The target is 6-carboxy-5,6,7,8-tetrahydropterin synthase from Bacteroidota.

Target sequence: MIVITKIFNFEMAHALDGYDGACRNIHGHSYELHVTISSVKADDTCFPAPGFIIDFKELKQLVNRAVIEKFDHKLVLSRGYLSKFPALKTLENLEILEAEPSVENLLLYSKQAISEMLPPTLTLQRLKLYETKSSYAEWLAS

Starting minibinder sequence: GNSSEYVFSEKDLQEFADYLKEYVKSGKYSDRVILPIVSAIAQLLEANGKSPDDVYGDDEADERIKRLIREFLANH

Predicted structure:
């Protein structure tokens, strides 16, 4: 099976529900997202013209709209966190997530958002989201 | 507006400003990584009628944060 991967980067701050006051535990990371897809075509025959599974520009636009534009340059907080600190709701660079914005939950959000936008001719096979150069979460299609 | 009469006292704002200074003093983080946090404090300062000079002094970390706050505000 042939797969293709495109890599995306974004900078994001977040806080997980903390004990120590409104803005303690807010911190940032440089994230790296690897998006791996295949064609639903199961054969090992050559792809018809133009010869590729999807234009990388189209994949870039899809993932940017589904994930990158939501998170890049944002402070991401859970709805539960904001219920404790409602003044933060006025921030222009805020993004609200229903779950705590851990790397695992950011990955699960990304999987759902990308899957909803992929055309039926493509299959999402794998996502990797690095929170540091050495630490990542990974989702695999079964 | 709304429920905001509770949340961000002058004490809370100073506490956040102090936290960001310690975060920046570690020297581990680029401007790109800290900018979303800086954007948050810039907006909270403005909402409370405060300037960066009301919460930050003149050492190297203070000046880095104040520069980023002013750059954020200049683009808004």
């Amino acid at each position: 099976m042939i797969v293709i991967t495109k890599i995306f980067n974004f900078e994001m701050a977040h806080a997980l529900d903390g004990y120590d006051g409104a803005c303690r535990n807010i911190h940032g990371h440089s994230y790296e997202l690897h998006v791996t897809i295949s064609s639903v075509k199961a054969d090992d025959t050559c792809f018809p013209a133009p010869g590729f599974i999807i234009d990388f520009k189209e994949l870039k636009q899809l993932v940017n709209r589904a994930v990158i534009e939501k998170f890049d340059h944002k402070l991401v907080l859970s709805r539960g966190y904001l219920s404790k600190f409602p003044a933060l709701k006025t921030l222009e660079n805020l993004e609200i997530l229903e779950a705590e914005p851990s790397v695992e939950n950011l990955l699960l959000y990304s999987k759902q958002a990308i899957s909803e936008m992929l055309p039926p001719t493509l299959t999402l096979q794998r996502l990797k989201l690095y929170e540091t150069k050495s630490s990542y979460a990974e989702w695999l299609a079964s | 507006g709304n429920s905001s009469e509770y949340v961000f006292s002058e004490k809370d704002l100073q506490e956040f400003a102090d936290y960001l200074k310690e975060y920046v003093k570690s020297g581990k983080y680029s401007d790109r990584v800290i900018l979303p946090i800086v954007s948050a404090i810039a907006q909270l300062l403005e909402a409370n009628g405060k300037s960066p000079d009301d919460v930050y002094g003149d050492d190297e970390a203070d000046e880095r944060i104040k520069r980023l706050i002013r750059e954020f505000l200049a683009n808004h």

Every structure and binding outcome here is a computed prediction, with no affinity measurement behind it.

## Isoleucine at 23

What does Y23I, in the binder's second helix, do to the starting design?

Prediction: The swap is expected to impair binding, so the start remains the working design. Y23 rests against target H27 and hydrogen-bonds to the backbone of target G28. Isoleucine lacks the hydroxyl for that bond and branches close to the backbone, which may fit poorly here. The variant cannot be placed reliably on the target, so its contacts are unknown.

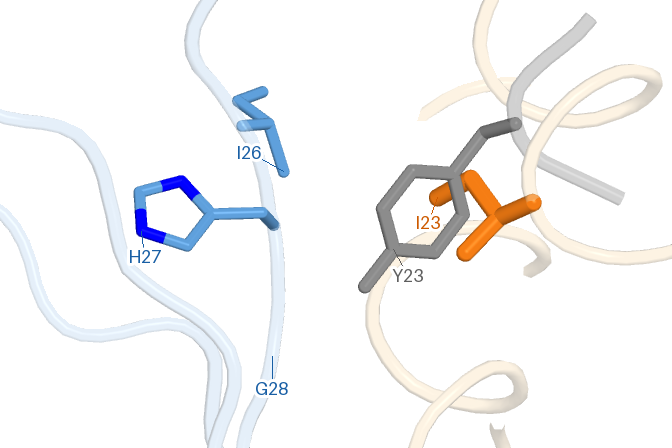
Y23I beside target I26, H27 and G28, with the old side chain in gray, the new one in orange and target residues in blue. In every panel, a dashed line is a polar contact in that particular model; the text follows the consensus of the predictions, so the two can differ.

## Swaps at 19, 36 and 76

How do Y19N, P36I and H76R fare together?

Prediction: The calculation favors them, and all three enter the working design. In helix 3, I36 keeps proline's contacts with target A13 and H73 and adds M12 and L75, though a backbone hydrogen bond to target N93 goes. In helix 2, N19 gives up tyrosine's packing against target I26 but hydrogen-bonds to the backbones of both R24 and I26. At the binder's tail, R76 forms a salt bridge with target E92, which histidine only grazed.

Elsewhere, binder E15 pairs with target R24, and binder Q43 loses its bond to target N93. Broader nonpolar packing and new charge pairs are plausible reasons for the gain, but no single swap can take the credit.

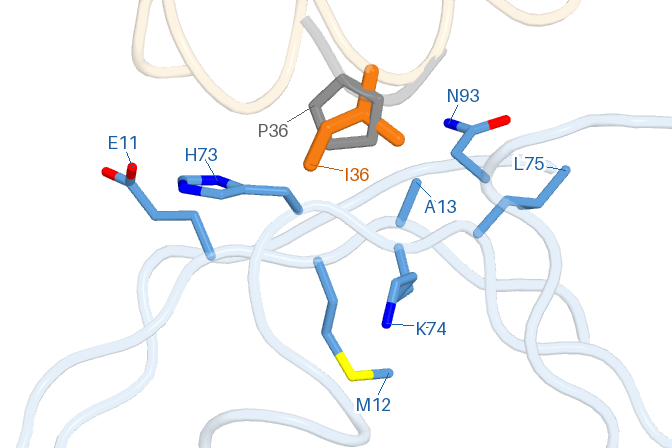
P36I with target M12, A13, H73, L75 and N93.

## Swaps at 16, 19 and 40

What comes of combining F16L, N19Q and A40L?

Prediction: The set is strongly disfavored by the calculation and is dropped. In helix 2, L16 still meets target C23 but loses I26, while the longer Q19 keeps the bond to target R24's backbone and loses the one to I26. In helix 3, L40 reaches target I26 and L75 as well as L91. Meanwhile, binder F8 leaves target A87 and binder I37 leaves target H27. The extra packing at 40 apparently cannot offset these losses, and its bulk may contribute to them.

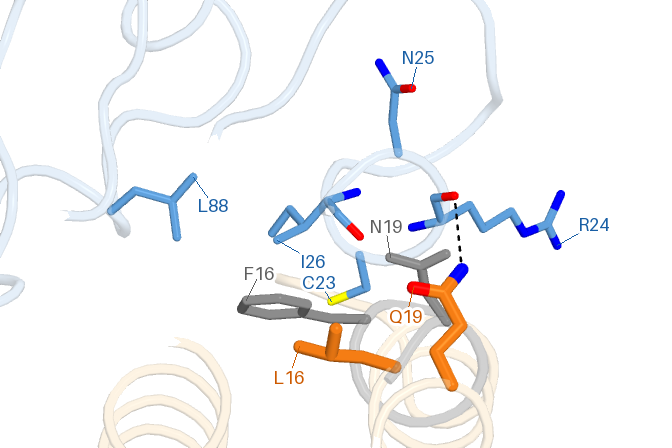
N19Q and F16L near target C23, R24, N25 and I26.

## Alanine at 37

What happens when I37A shortens a side chain in helix 3?

Prediction: This is predicted to be damaging, and I37 stays. Isoleucine fits against target A13, I26 and H27, whereas alanine's methyl group hardly reaches I26. Binder A40 and L44 also lose contact with target L91, suggesting that I37 helps seat the rest of its helix.

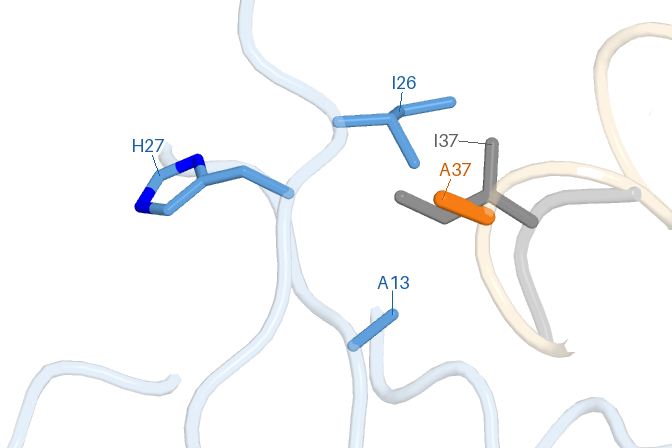
I37A with target A13, I26 and H27.

## Isoleucine at 8

How does the design respond to F8I, in the loop before helix 2?

Prediction: Binding is predicted to improve, and I8 is carried forward. F8 lies against target C23, A87 and L88, while I8 only brushes A87, so the local contacts do not explain the gain. Nearby, binder F16 picks up target F85, and binder N19 trades its contacts with target R24 and I26 for a hydrogen bond to N25. The smaller side chain may let helix 2 settle differently.

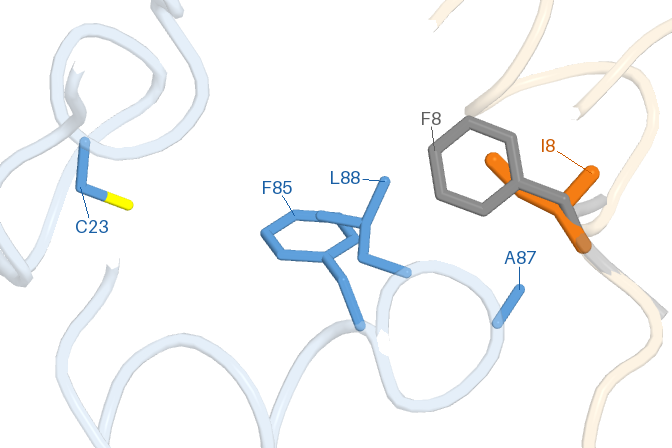
F8I near target C23, F85, A87 and L88.

## Glutamate at 37

What is the effect of putting a charge in helix 3 with I37E?

Prediction: The calculation disfavors it, so isoleucine is retained. In the working design I37 touches target I26 and H27, and glutamate keeps only I26. Binder Y6 also loses target P86, and binder N19 shifts its bond from target N25 to the I26 backbone. A carboxylate is costly to bury without a partner, and together with I37A this suggests that the site needs nonpolar bulk.

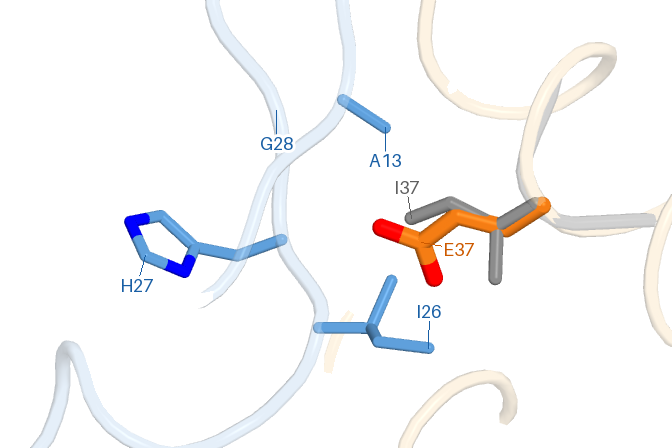
I37E with target A13, I26, H27 and G28.

## Glutamine at 15

Does removing a charge from helix 2 with E15Q matter?

Prediction: The swap is predicted to be tolerated, with no gain, and the working design keeps E15. Glutamate has no consistent target partner in this comparison, and glutamine merely grazes target N25, so there seems to be little at stake.

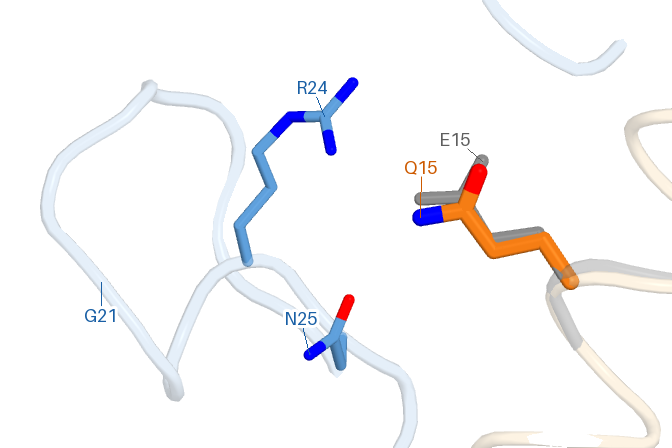
E15Q near target G21, R24 and N25.

## Asparagine at 6

What does Y6N do in the binder's first helix?

Prediction: Computed binding is about the same, and Y6 stays. The tyrosine lies across target P86, A87 and K89, while asparagine makes only faint contact with P86 and A87. The ring's packing appears to contribute less than its extent would suggest.

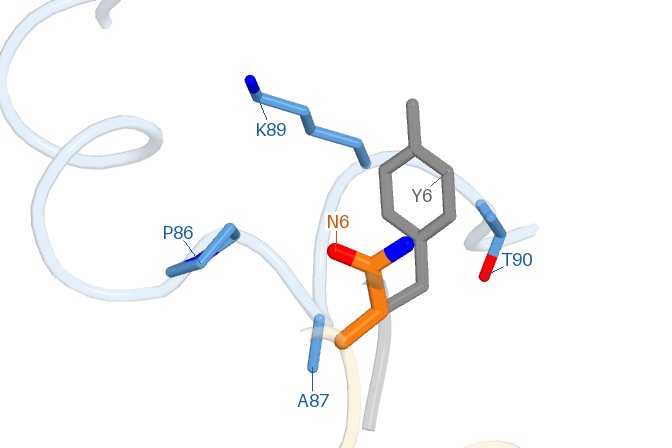
Y6N beside target P86, A87, K89 and T90.

## Swaps at 15, 19 and 44

Where does a variant with E15D, N19D and L44F land?

Prediction: It is predicted to impair binding severely and is set aside. Both aspartates sit against target R24 without forming a salt bridge, and position 19 loses its hydrogen bond to target N25. In helix 3, F44 meets target A87 and L88, just as leucine does.

Binder S30 gains a bond to target E11 and binder I36 reaches target K74, but binder D12 and I37 lose target F85 and H27, respectively. Aspartate's inability to donate a side-chain hydrogen bond at 19 may matter, although the three swaps cannot be separated.

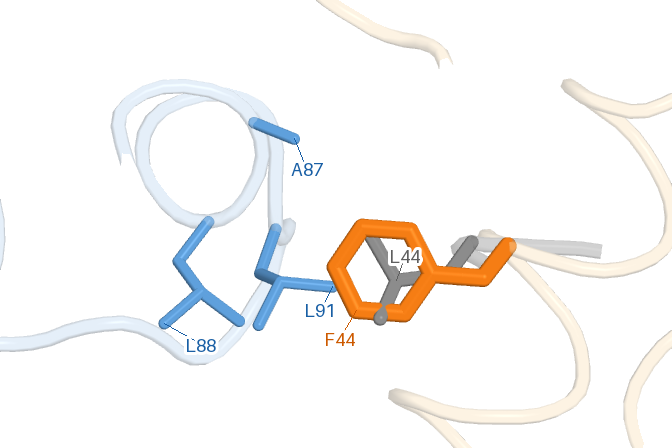
L44F with target A87, L88 and L91.

## Histidine at 43

How does Q43H, in helix 3, compare with the working design?

Prediction: The calculation has no clear preference, so Q43 remains. Glutamine lies against target L91 and E92 and bonds to the E92 backbone. Histidine instead meets target T90 and L91, bonding to T90 and the A87 backbone. Binder N19 and S30 gain bonds to target I26 and E11, respectively, while binder R76 loses its salt bridge to target E92. The gains and losses seem to cancel.

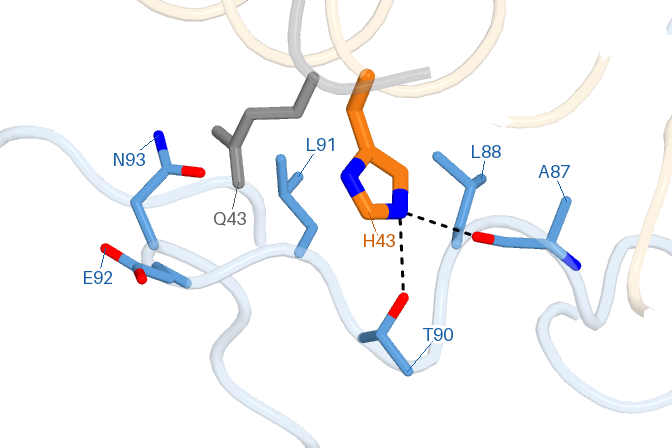
Q43H near target A87, T90, L91 and E92.

## Swaps at 36, 37 and 44

What follows from making I36V, I37L and L44T along helix 3?

Prediction: The combination is predicted to be highly damaging, and none of it is kept. In the working design, I36 spans target E11, M12, A13, H73 and L75, I37 meets target I26 and H27, and L44 meets target A87 and L88. The variant has no dependable bound arrangement to compare. Shrinking, reshaping and adding polarity to one helical face may spoil its fit, but the share of each swap is unknown.

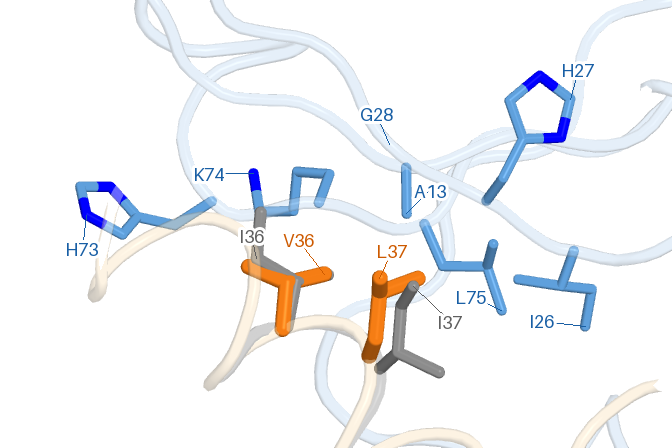
I36V and I37L with target A13, I26, H27, H73 and L75.

## Tyrosine at 16

Does the hydroxyl added by F16Y change anything?

Prediction: It is tolerated in the calculation but brings no advantage, and F16 is retained. Phenylalanine contacts target R24, I26 and F85. Tyrosine keeps I26 and exchanges the others for packing against target L88 and a hydrogen bond to target Y81. Binder N19 also moves its bond from target N25 to the I26 backbone. Either ring seems able to fill this space.

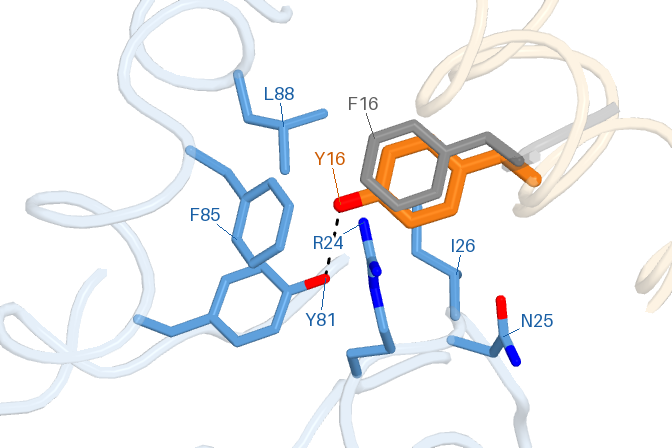
F16Y among target R24, I26, Y81, F85 and L88.

## Tryptophan at 19

What happens when N19W puts a large ring on helix 2?

Prediction: Modelled binding is essentially unchanged, and N19 stays. In place of asparagine's bond to target N25, W19 rests against target R24 and N25 and bonds to the R24 and I26 backbones. Binder Y23 regains its bond to target G28 and binder A40 meets target L91, but binder D12 and F16 both lose target F85. There appears to be room here for a large hydrogen-bond donor, at some cost to its neighbors.

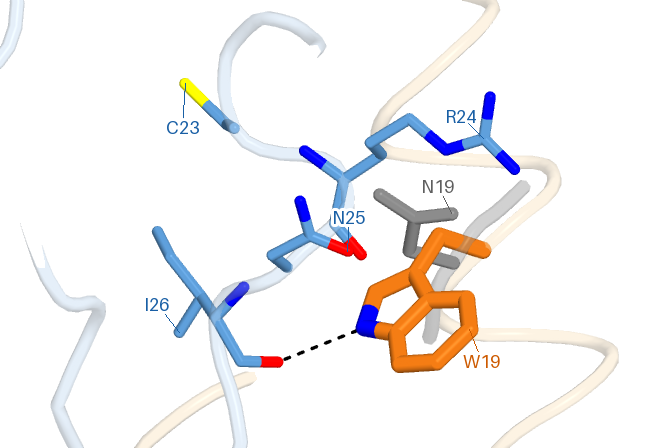
N19W beside target C23, R24, N25 and I26.

## Methionine at 44

How does a more flexible side chain fare in helix 3, with L44M?

Prediction: The swap is predicted to be neutral and is not adopted. Leucine touches target A87 and L88, and methionine touches only L88. Staying nonpolar and keeping that contact may be enough.

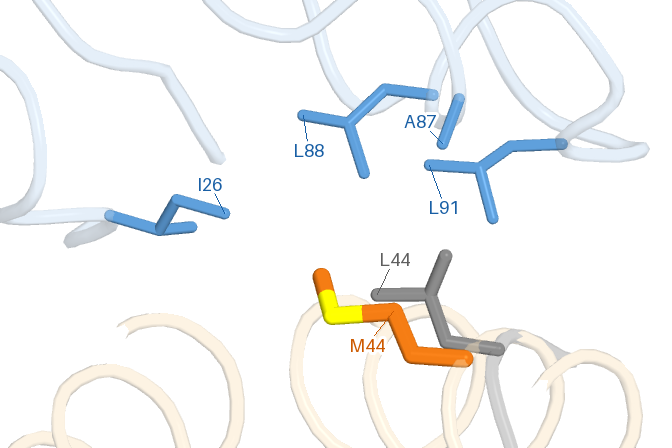
L44M with target I26, A87, L88 and L91.

## Leucine at 15

What if E15L makes this helix 2 position nonpolar?

Prediction: The calculation neither favors nor disfavors it, so E15 remains. Neither side chain holds a lasting target contact in this comparison. As with E15Q, the charge appears dispensable.

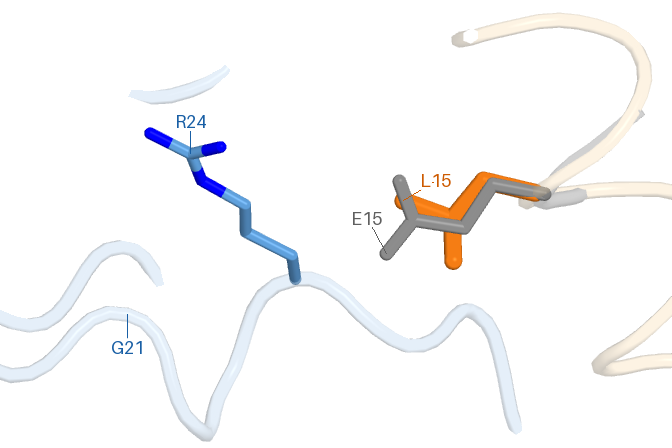
E15L near target G21 and R24.

## Leucine at 23

What does replacing the ring with Y23L do to helix 2's fit?

Prediction: The swap is predicted to be advantageous and joins the working design. Tyrosine now contacts target I26 and H27, and leucine keeps only H27. The gains lie nearby: binder Y29 reaches target H27, binder I37 reaches target A13, and binder N19 bonds to the target I26 backbone instead of N25.

Leucine may let these neighbors settle closer. It branches farther from the backbone than isoleucine and suits a helix better, which could explain the contrast with Y23I, although that swap was made in a different background.

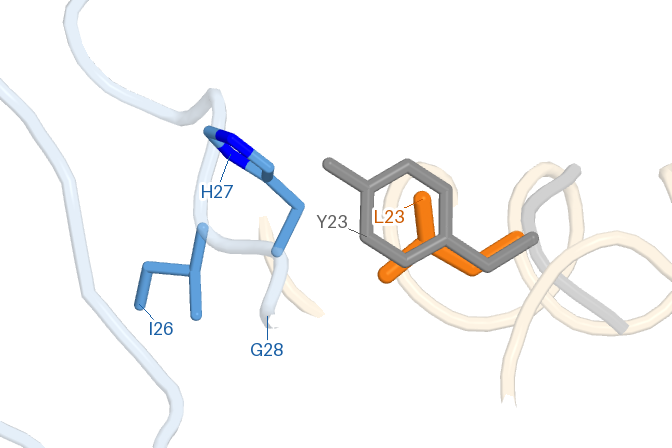
Y23L beside target I26, H27 and G28.

## Asparagine at 6, alongside L23

Does Y6N behave differently in the updated working design?

Prediction: Once more it is predicted to be tolerated without benefit, and Y6 is kept. Tyrosine covers target P86, A87, K89 and T90, whereas asparagine just skims A87 and T90. A new hydrogen bond between the backbones of binder E5 and target A87 may make up for some of the lost packing.

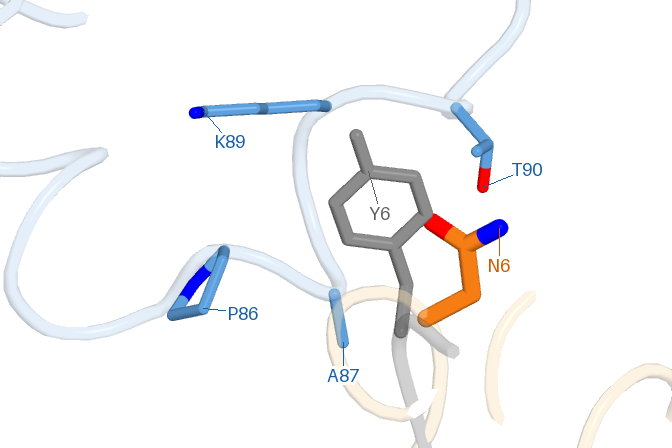
Y6N with target P86, A87, K89 and T90.

## Swaps at 16, 29 and 44

How do F16Q, Y29S and L44Y perform as a set?

Prediction: They are expected to impair binding, and the working design stands. Q16 touches target N25 and bonds to the I26 backbone, but gives up the ring's packing against target R24, I26 and F85. In the loop before helix 3, S29 loses tyrosine's hold on target H27 and G28. Y44 keeps target A87 and L88 and adds F85.

Other contacts shift too. Binder I8 gains target F85, binder R32 gains target H73, and binder I36 trades target E11 for K74, while binder I37 and A40 lose target A13 and L91, respectively. Removing the rings at 16 and 29 is a plausible cause, though neither swap is tested alone.

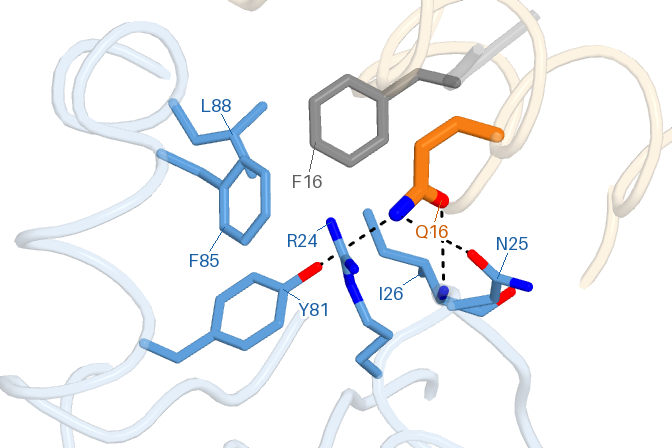
F16Q among target R24, N25, I26 and F85.

## What the target wants

The best design overall carries F8I, Y19N, Y23L, P36I and H76R. The calculation strongly favors it over the start and models its interface with confidence.

Final sequence: GNSSEYVISEKDLQEFADNLKELVKSGKYSDRVILIIVSAIAQLLEANGKSPDDVYGDDEADERIKRLIREFLANR

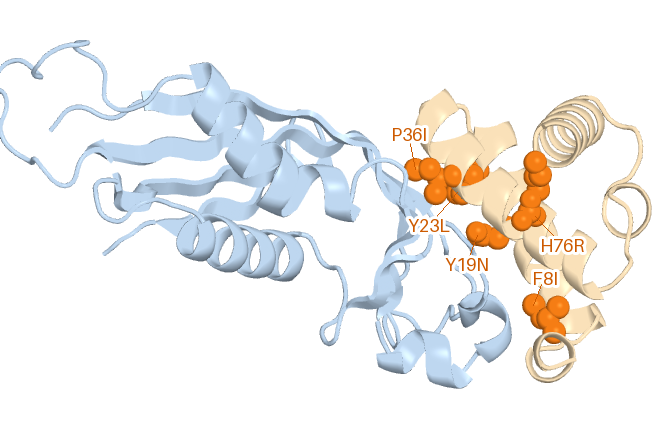
The whole final complex, with the target in pale blue, the binder in pale orange and the side chains that differ from the start as orange spheres.

The predictions favor a nonpolar face on binder helix 3, with I36 against target M12, A13, H73 and L75, and I37 against target A13, I26 and H27. The evidence is most direct for I37, since I36 arrives with other swaps. Farther along, binder A40 meets target L91, and leucine or methionine at 44 covers target L88.

On helix 2, they favor keeping an aromatic ring at 16 near target I26, a hydrogen-bond donor such as asparagine or tryptophan at 19 facing the target's R24 to I26 loop, and leucine at 23 against target H27, with binder Y29 alongside. Isoleucine is preferred to phenylalanine at loop position 8. Binder Q43 and R76 make polar contacts with target E92, though these can be traded for others. Positions 6 and 15 are forgiving, even though binder E15 joins D12 in pairing with target R24 in the final model.

The calculations argue against alanine or glutamate at 37 and, in the starting background, isoleucine at 23. They also disfavor the combinations that remove the ring at 16, place aspartates at 15 and 19 alongside F44, or rework 36, 37 and 44 at once.